Interviewer: How does a nanobody grip a surface that mixes water-loving acidic and polar groups with aromatic rings? That is the problem at this site on ALG13, a UDP-N-acetylglucosamine transferase subunit from Hymenoptera.

The target sequence is: MTLIKKKIFVTVGTTKFDELIKTVLSSEVLEILSSKGYNEIILQIGKTLFIPNCTPRYGFVNIEYFNLNANITKYIENTDLIISHAGAGSILDASENKKDLIVVANQSLMDNHQLELAEELYKNKHLYYCTCETLLNTIQTMNFAELKPFVNYKSKHIAKLIDKIMGFSF

The starting nanobody is: EVQLVESGGGLVQPGRSLTLSCAASGFRVGLYPMGWYRQAPGKQRELVAAIFQFDPTYADSVKGRFTISRDNAKNSIYLQMNSLRPEDTALYYCARILRYGGEETAVWGQGTQVTVSS

Backbone model:
Amino acid sequence: MTLIKKKIFVTVGTTKFDELIKTVLSSEVLEILSSKGYNEIILQIGKTLFIPNCTPRYGFVNIEYFNLNANITKYIENTDLIISHAGAGSILDASENKKDLIVVANQSLMDNHQLELAEELYKNKHLYYCTCETLLNTIQTMNFAELKPFVNYKSKHIAKLIDKIMGFSF
Amino acid sequence: EVQLVESGGGLVQPGRSLTLSCAASGFRVGLYPMGWYRQAPGKQRELVAAIFQFDPTYADSVKGRFTISRDNAKNSIYLQMNSLRPEDTALYYCARILRYGGEETAVWGQGTQVTVSS
Repeated sequence: MTLIKKKIFVTVGTTKFDELIKTVLSSEVLEILSSKGYNEIILQIGKTLFIPNCTPRYGFVNIEYFNLNANITKYIENTDLIISHAGAGSILDASENKKDLIVVANQSLMDNHQLELAEELYKNKHLYYCTCETLLNTIQTMNFAELKPFVNYKSKHIAKLIDKIMGFSF
Repeated sequence: EVQLVESGGGLVQPGRSLTLSCAASGFRVGLYPMGWYRQAPGKQRELVAAIFQFDPTYADSVKGRFTISRDNAKNSIYLQMNSLRPEDTALYYCARILRYGGEETAVWGQGTQVTVSS
């Protein structure tokens, strides 16, 4: 049976989160993603000197990366699954484009306000939320058909939380 | 510095209910697979219930009687045990379960005793 091939965008924004990049590119994660029909991955690796191995492997015919880009919207629009750090901008862009979204917390960061957004959206079944240590488990069991679409205007609580994170006062 | 502290065990009569609590520190319970295990004297430790993401799982022997839940604000998990039977008598452990590199590891609490007896 021939499956429709799907694409993945991984982003850490402008931060350094090499652990996520290495975890996603591990043999175990690439193999399970390939078994679910993904064969292309593009990674925004942020401000880092780490250079990922982009040799096609484990069913992926295209692995590529970039560090920074002022306009990541085209990558979000052109892929099927977003694996993102817990940055509010990335989360909102993926949600507004109605993309399948996994948010991966970087527990070494001290800014808990961005984690609050991910936690609230996860509580309401809009995305999957995990750590690098549990990313494989999350991919193994995920079912995006059981998640609810996020529509920002329907929740005043989430809207206030977004304003708090983005620096808006009420 | 990861710690799990169970509480809520005790002596109860058959048919009654009990709620176990597990307070976690050093990590967020919502981000990890968490579970309750039990060990009766002379028996192997067995899974009772587990929770990760949206789908709790249960041992067949407790389905319909026990409910695992999670409160992220209190960084805690709970086990509601209804319709208790003498065979539920055991030392109950909270665990954080991590599958990593093909191996499964767990962080355990000290356990809380549940005794179901007339």

Designer: The structures and binding effects here all come from a model, with nothing measured at the bench. Numbering runs sequentially along each chain, not by an antibody scheme. Each candidate is made from, and compared with, the best so far, which we call the working design.

Interviewer: Take R28L/Y32F, in CDR1. R28 forms a salt bridge with target E119, and Y32 hydrogen-bonds to target Q107 and E133.

Designer: Predicted binding is reduced, and no reliable binding arrangement emerges. Leucine lacks the charge and phenylalanine the hydroxyl, so either loss could be responsible. The starting sequence stays.

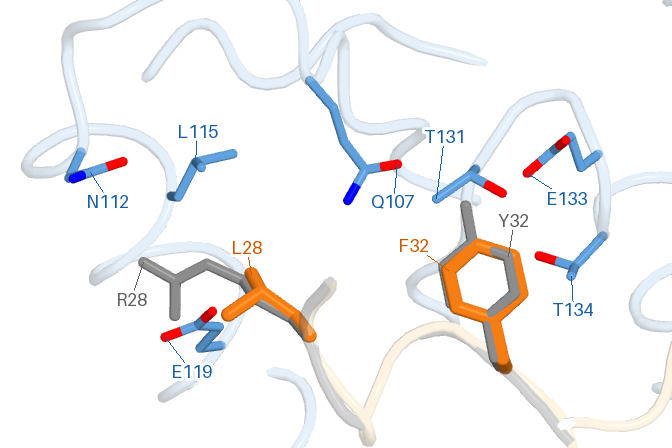
R28L/Y32F is overlaid on the earlier pose near target Q107, E119 and E133, with old side chains gray, new ones orange and target residues blue. Here and below, any dashes link polar atoms that lie close in one sampled model; the text follows the consensus of the predictions, so the two can differ.

Interviewer: What about P33I/F52H/D55K/Y100R? P33 grazes target T134 and N137, where CDR2's F52 rests. D55 sits near target E146, and CDR3's Y100 brushes target E133.

Designer: The predicted effect is positive, and this becomes the working design. I33 lies against target N137, H52 against N137 and T138, and R100 just reaches target E28. K55 forms a salt bridge with target E146 and hydrogen-bonds to the T141 backbone. Turning repulsion into attraction plausibly helps, though no replacement is isolated.

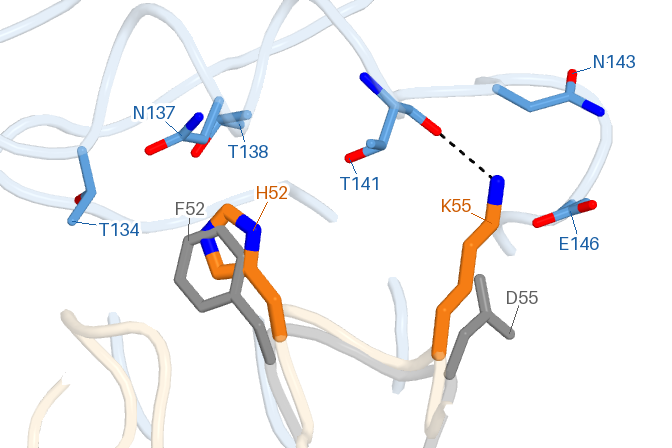
F52H/D55K is shown with target N137, T138, T141 and E146.

Interviewer: And H52F/G102S/E103G/A106V? Only H52 has steady contacts, with target N137 and T138.

Designer: This candidate is predicted to bind more weakly and is dropped. F52 keeps those contacts and adds target T134. Histidine may suit this polar patch better, but the CDR3 replacements could also matter.

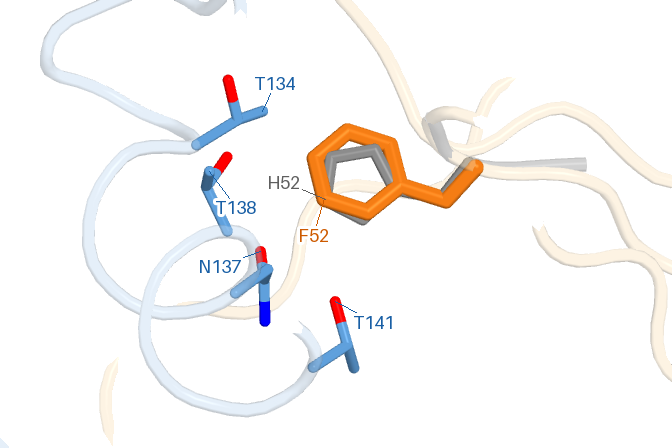
H52F appears beside target T134, N137 and T138.

Interviewer: R28N/H52N changes the partner of target E119 and the ring against target N137 and T138. What follows?

Designer: Predicted binding is sharply reduced, with no dependable placement. Asparagine is short and neutral, so it probably replaces neither arginine's charged reach nor histidine's flat surface.

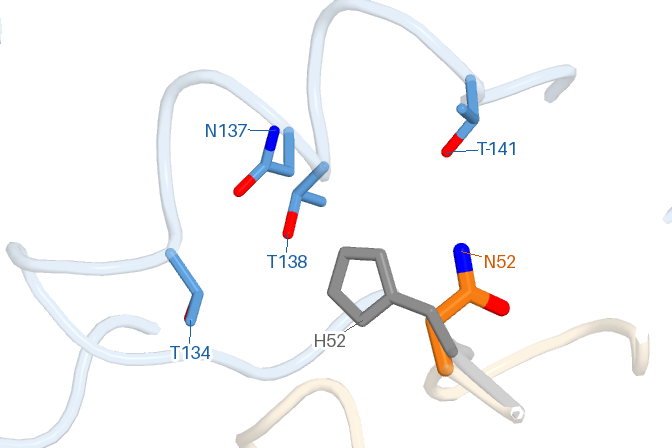
H52N is overlaid on the earlier pose near target N137 and T138.

Interviewer: Consider R28N/L31Y/Q53T/R100K. R28 pairs with target E119, and R100 grazes target E28. L31 nestles against target A105 and Y129 through T131, while Q53 hydrogen-bonds to target Y122, T138 and the Y129 backbone.

Designer: The predicted effect is strongly negative, and the complex is too uncertain to read contacts from. Losing the salt bridge could contribute, as could threonine being too short for glutamine's hydrogen bonds.

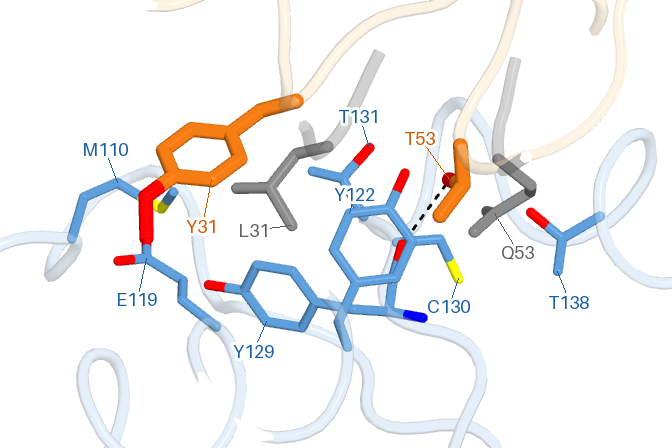
L31Y/Q53T is drawn with target Y122, Y129 and T138.

Interviewer: How does L31M/Y32F fare? L31 occupies that same patch, and Y32 now leans on target T131.

Designer: Predicted binding is essentially unchanged, so the working design stays. M31 preserves leucine's contacts, including the backbone hydrogen bond to target T134, and F32 touches target T131 and T134. The tyrosine hydroxyl seems dispensable in this setting.

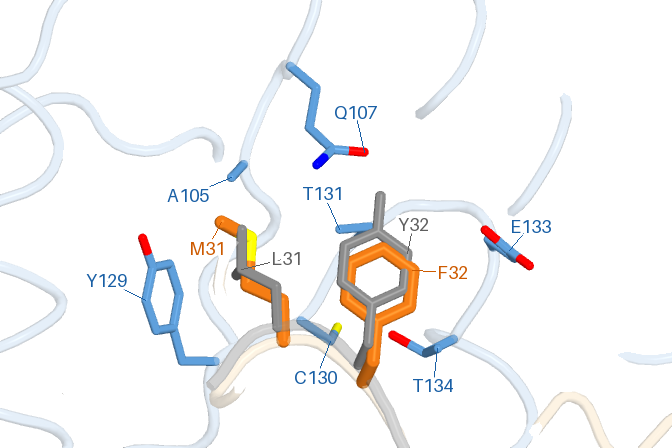
L31M/Y32F is shown among target A105, Y129, T131 and T134.

Interviewer: L31I/Y32I/L98F/G101P alters those two positions again, plus L98, which skims target E133, and G101, which has no steady partner.

Designer: It is predicted to bind far more weakly, and finds no convincing fit. Isoleucine branches next to the backbone and proline restricts it, so altered loop shapes are one possible cause.

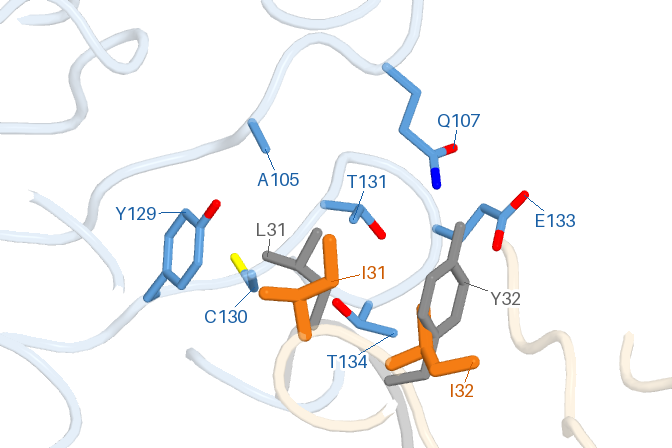
L31I/Y32I appears near target Y129, C130 and T131.

Interviewer: What of Y32N/K55D? Y32 touches target T131, and K55 engages target E146 and T141.

Designer: Predicted binding is greatly reduced, leaving the orientation unresolved. Aspartate would again face a like charge at target E146, while asparagine removes an aromatic surface. Both may cost something.

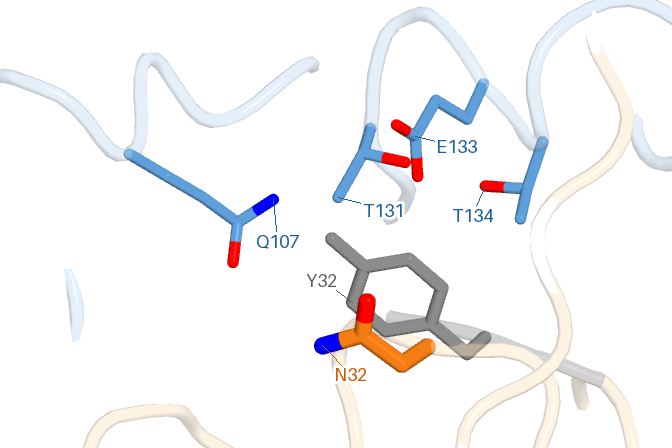
Y32N is drawn beside target Q107, T131 and E133.

Interviewer: Then R28K/G101K? R28 bridges to target E119, while G101 makes no lasting contact.

Designer: The predicted effect is about neutral, and neither replacement is kept. K28 retains the salt bridge, suggesting that charge matters more here than arginine's shape. K101 rests against target E28 without evident benefit.

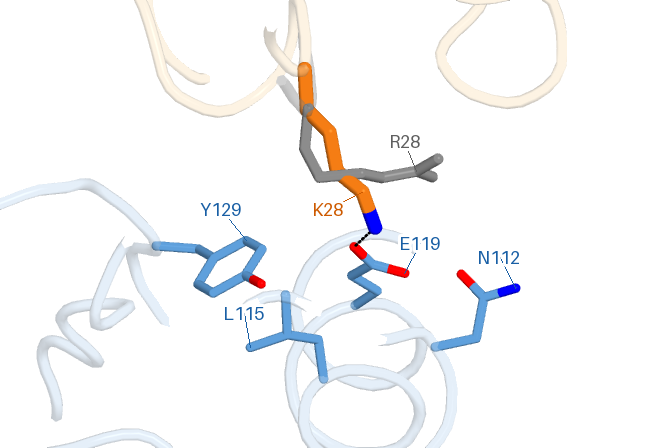
R28K is shown with target L115, E119 and Y129.

Interviewer: In F54V/G101H, the same glycine changes along with F54, which sits among target Y122, K125, Y128 and L147.

Designer: Predicted binding falls steeply, and no trustworthy complex results. Valine is probably too small to span that largely aromatic and aliphatic surface, although H101 may share the blame.

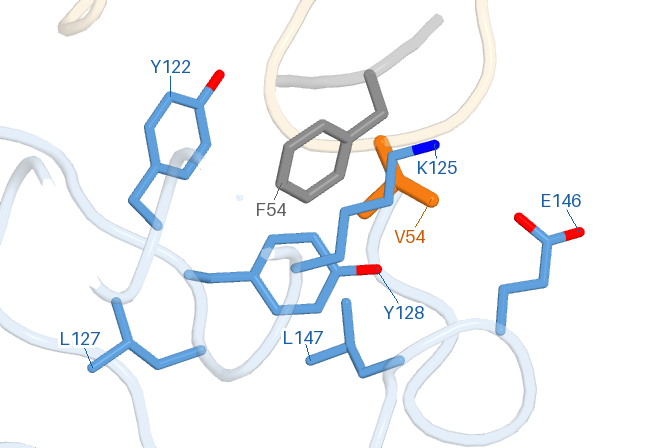
F54V appears amid target Y122, K125, Y128 and L147.

Interviewer: And H52L/Q53L? H52 contacts target N137 and T138, and Q53 hydrogen-bonds to target Y122, Y129 and T138.

Designer: The predicted effect is heavily negative, with the binder's position uncertain. Leucine side chains cannot hydrogen-bond, so they would likely cover polar target groups without replacing the water those groups lose.

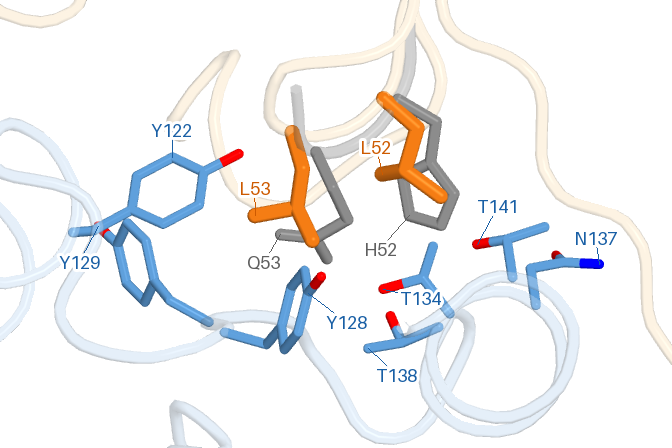
H52L/Q53L is overlaid on the earlier pose near target Y122, Y129, N137 and T138.

Interviewer: What happens with G30I/L31F? G30 lightly touches target Y122 and Y129, and L31 lies against target A105 and Y129 through T131.

Designer: This candidate is predicted to bind more tightly and becomes the working design. I30 presses against target E119, Y122 and Y129, and F31 keeps leucine's partners. Y32 also regains a hydrogen bond to target E133. The larger nonpolar side chains probably fill space around the target tyrosines, though their contributions cannot be separated.

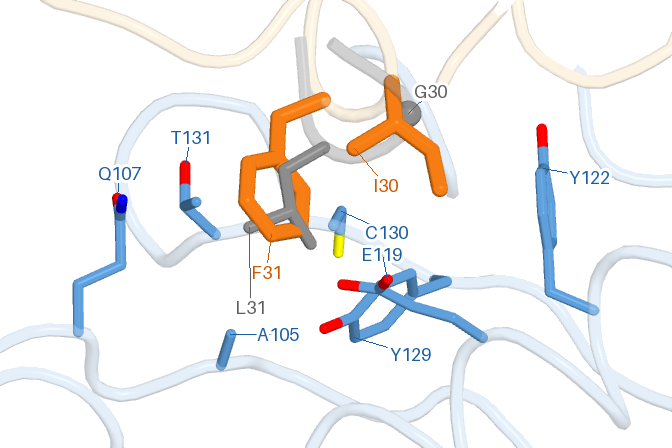
G30I/L31F is drawn with target A105, E119, Y122 and Y129.

Interviewer: How about I33V/R100Y? I33 rests on target N137, and R100 now forms a salt bridge with target E28.

Designer: Predicted binding is reduced, so both are discarded. V33 scarcely reaches target N137, and Y100 lies against target T141 instead of pairing with E28. Binder R99 also loses a backbone hydrogen bond to target N137. Looser packing and the lost charge pair are both plausible causes.

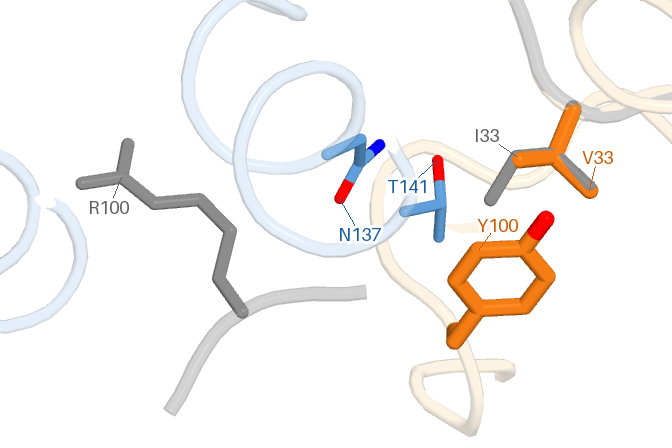
I33V/R100Y is shown near target N137 and T141, with the old binder overlaid on the new pose.

Interviewer: Take I30G/F31L/H52F/T105S. I30 and F31 cover the patch around target Y129, H52 touches target N137 and now hydrogen-bonds to T141, and binder T105 has no stable contact.

Designer: The predicted effect is negative, and the working design stands. G30 trades side-chain packing for a backbone hydrogen bond to target Y122, L31 misses target A105, and F52 cannot hydrogen-bond to target T141. Any of these losses might explain it.

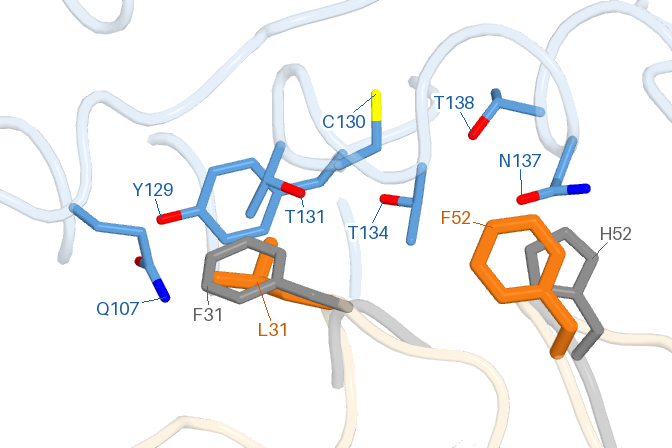
F31L/H52F appears with target Y129, T131, N137 and T138.

Interviewer: R28W/K55H replaces the residues that form salt bridges with target E119 and E146, respectively. What is the result?

Designer: It is predicted to bind much more weakly. W28 finds no steady partner, and H55 makes only a hydrogen bond to target E146. Bulk and polarity appear to be poor substitutes for positive charge at one or both positions.

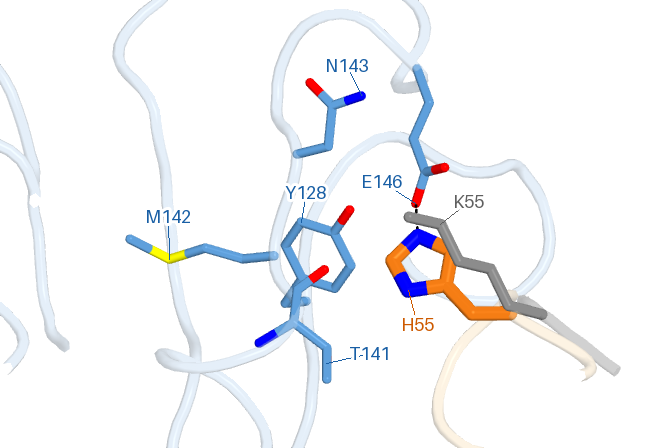
K55H is drawn beside target T141, N143 and E146.

Interviewer: And P56T/G101R? P56, in CDR2, has no steady contact, and G101 just brushes target E28.

Designer: Predicted binding is improved, and both replacements are carried forward. R101 lies along target E28, making a salt bridge and a backbone hydrogen bond, which is the likeliest explanation. T56 has no steady contact either, but binder Q53 and K55 gain packing against target T141, so removing proline may let CDR2 settle.

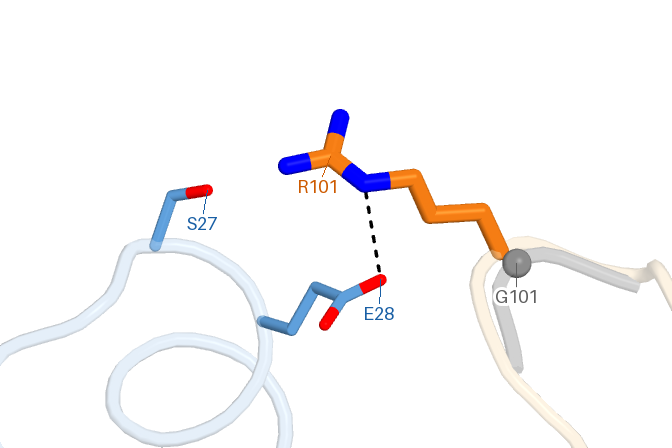
G101R is shown with target S27 and E28.

Interviewer: Which design comes out best overall?

Designer: That one, which is predicted to bind far more tightly than the start and has a confidently modelled interface. It carries G30I/L31F/P33I/F52H/D55K/P56T/Y100R/G101R.

Its sequence is: EVQLVESGGGLVQPGRSLTLSCAASGFRVIFYIMGWYRQAPGKQRELVAAIHQFKTTYADSVKGRFTISRDNAKNSIYLQMNSLRPEDTALYYCARILRRRGEETAVWGQGTQVTVSS

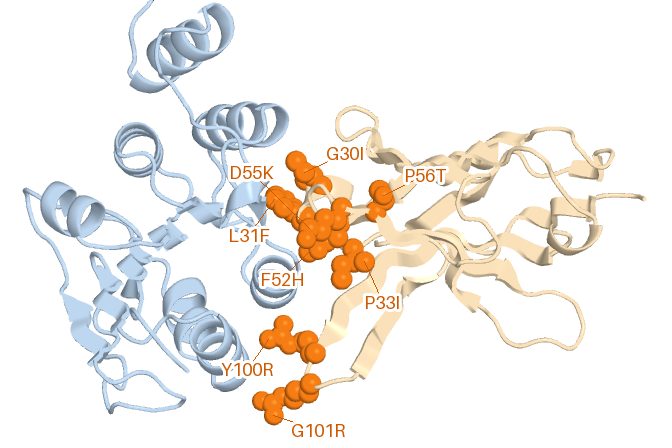
The whole final complex is shown with the target pale blue, the binder pale orange and side chains that differ from the start as orange spheres.

Interviewer: So what does this target want from a binder?

Designer: The predictions favor nonpolar packing around the target's tyrosines, hydrogen bonds to its polar groups and positive charges facing its glutamates. Since the replacements come in groups, each preference is an inference.

For packing, they favor I30 against target Y122 and Y129, F31 along target Y129 through T131, I33 on target N137 and F54 among target Y122, Y128 and L147. Binder position 32 seems to need a ring more than a hydroxyl. For hydrogen bonding, they favor H52 toward target T141 and Q53 toward target Y122, T138 and the Y129 backbone.

For charge, they favor arginine or lysine at binder position 28, opposite target E119, and arginines at 100 and 101, opposite target E28. Lysine suits position 55, near target E146, although in the final model its contacts are with target T141.

The changes to avoid are those found in candidates with weaker predicted binding: an acid at binder position 55, loss of charge at 28, small side chains in place of the rings at 32 and 54, and purely nonpolar ones at 52 and 53.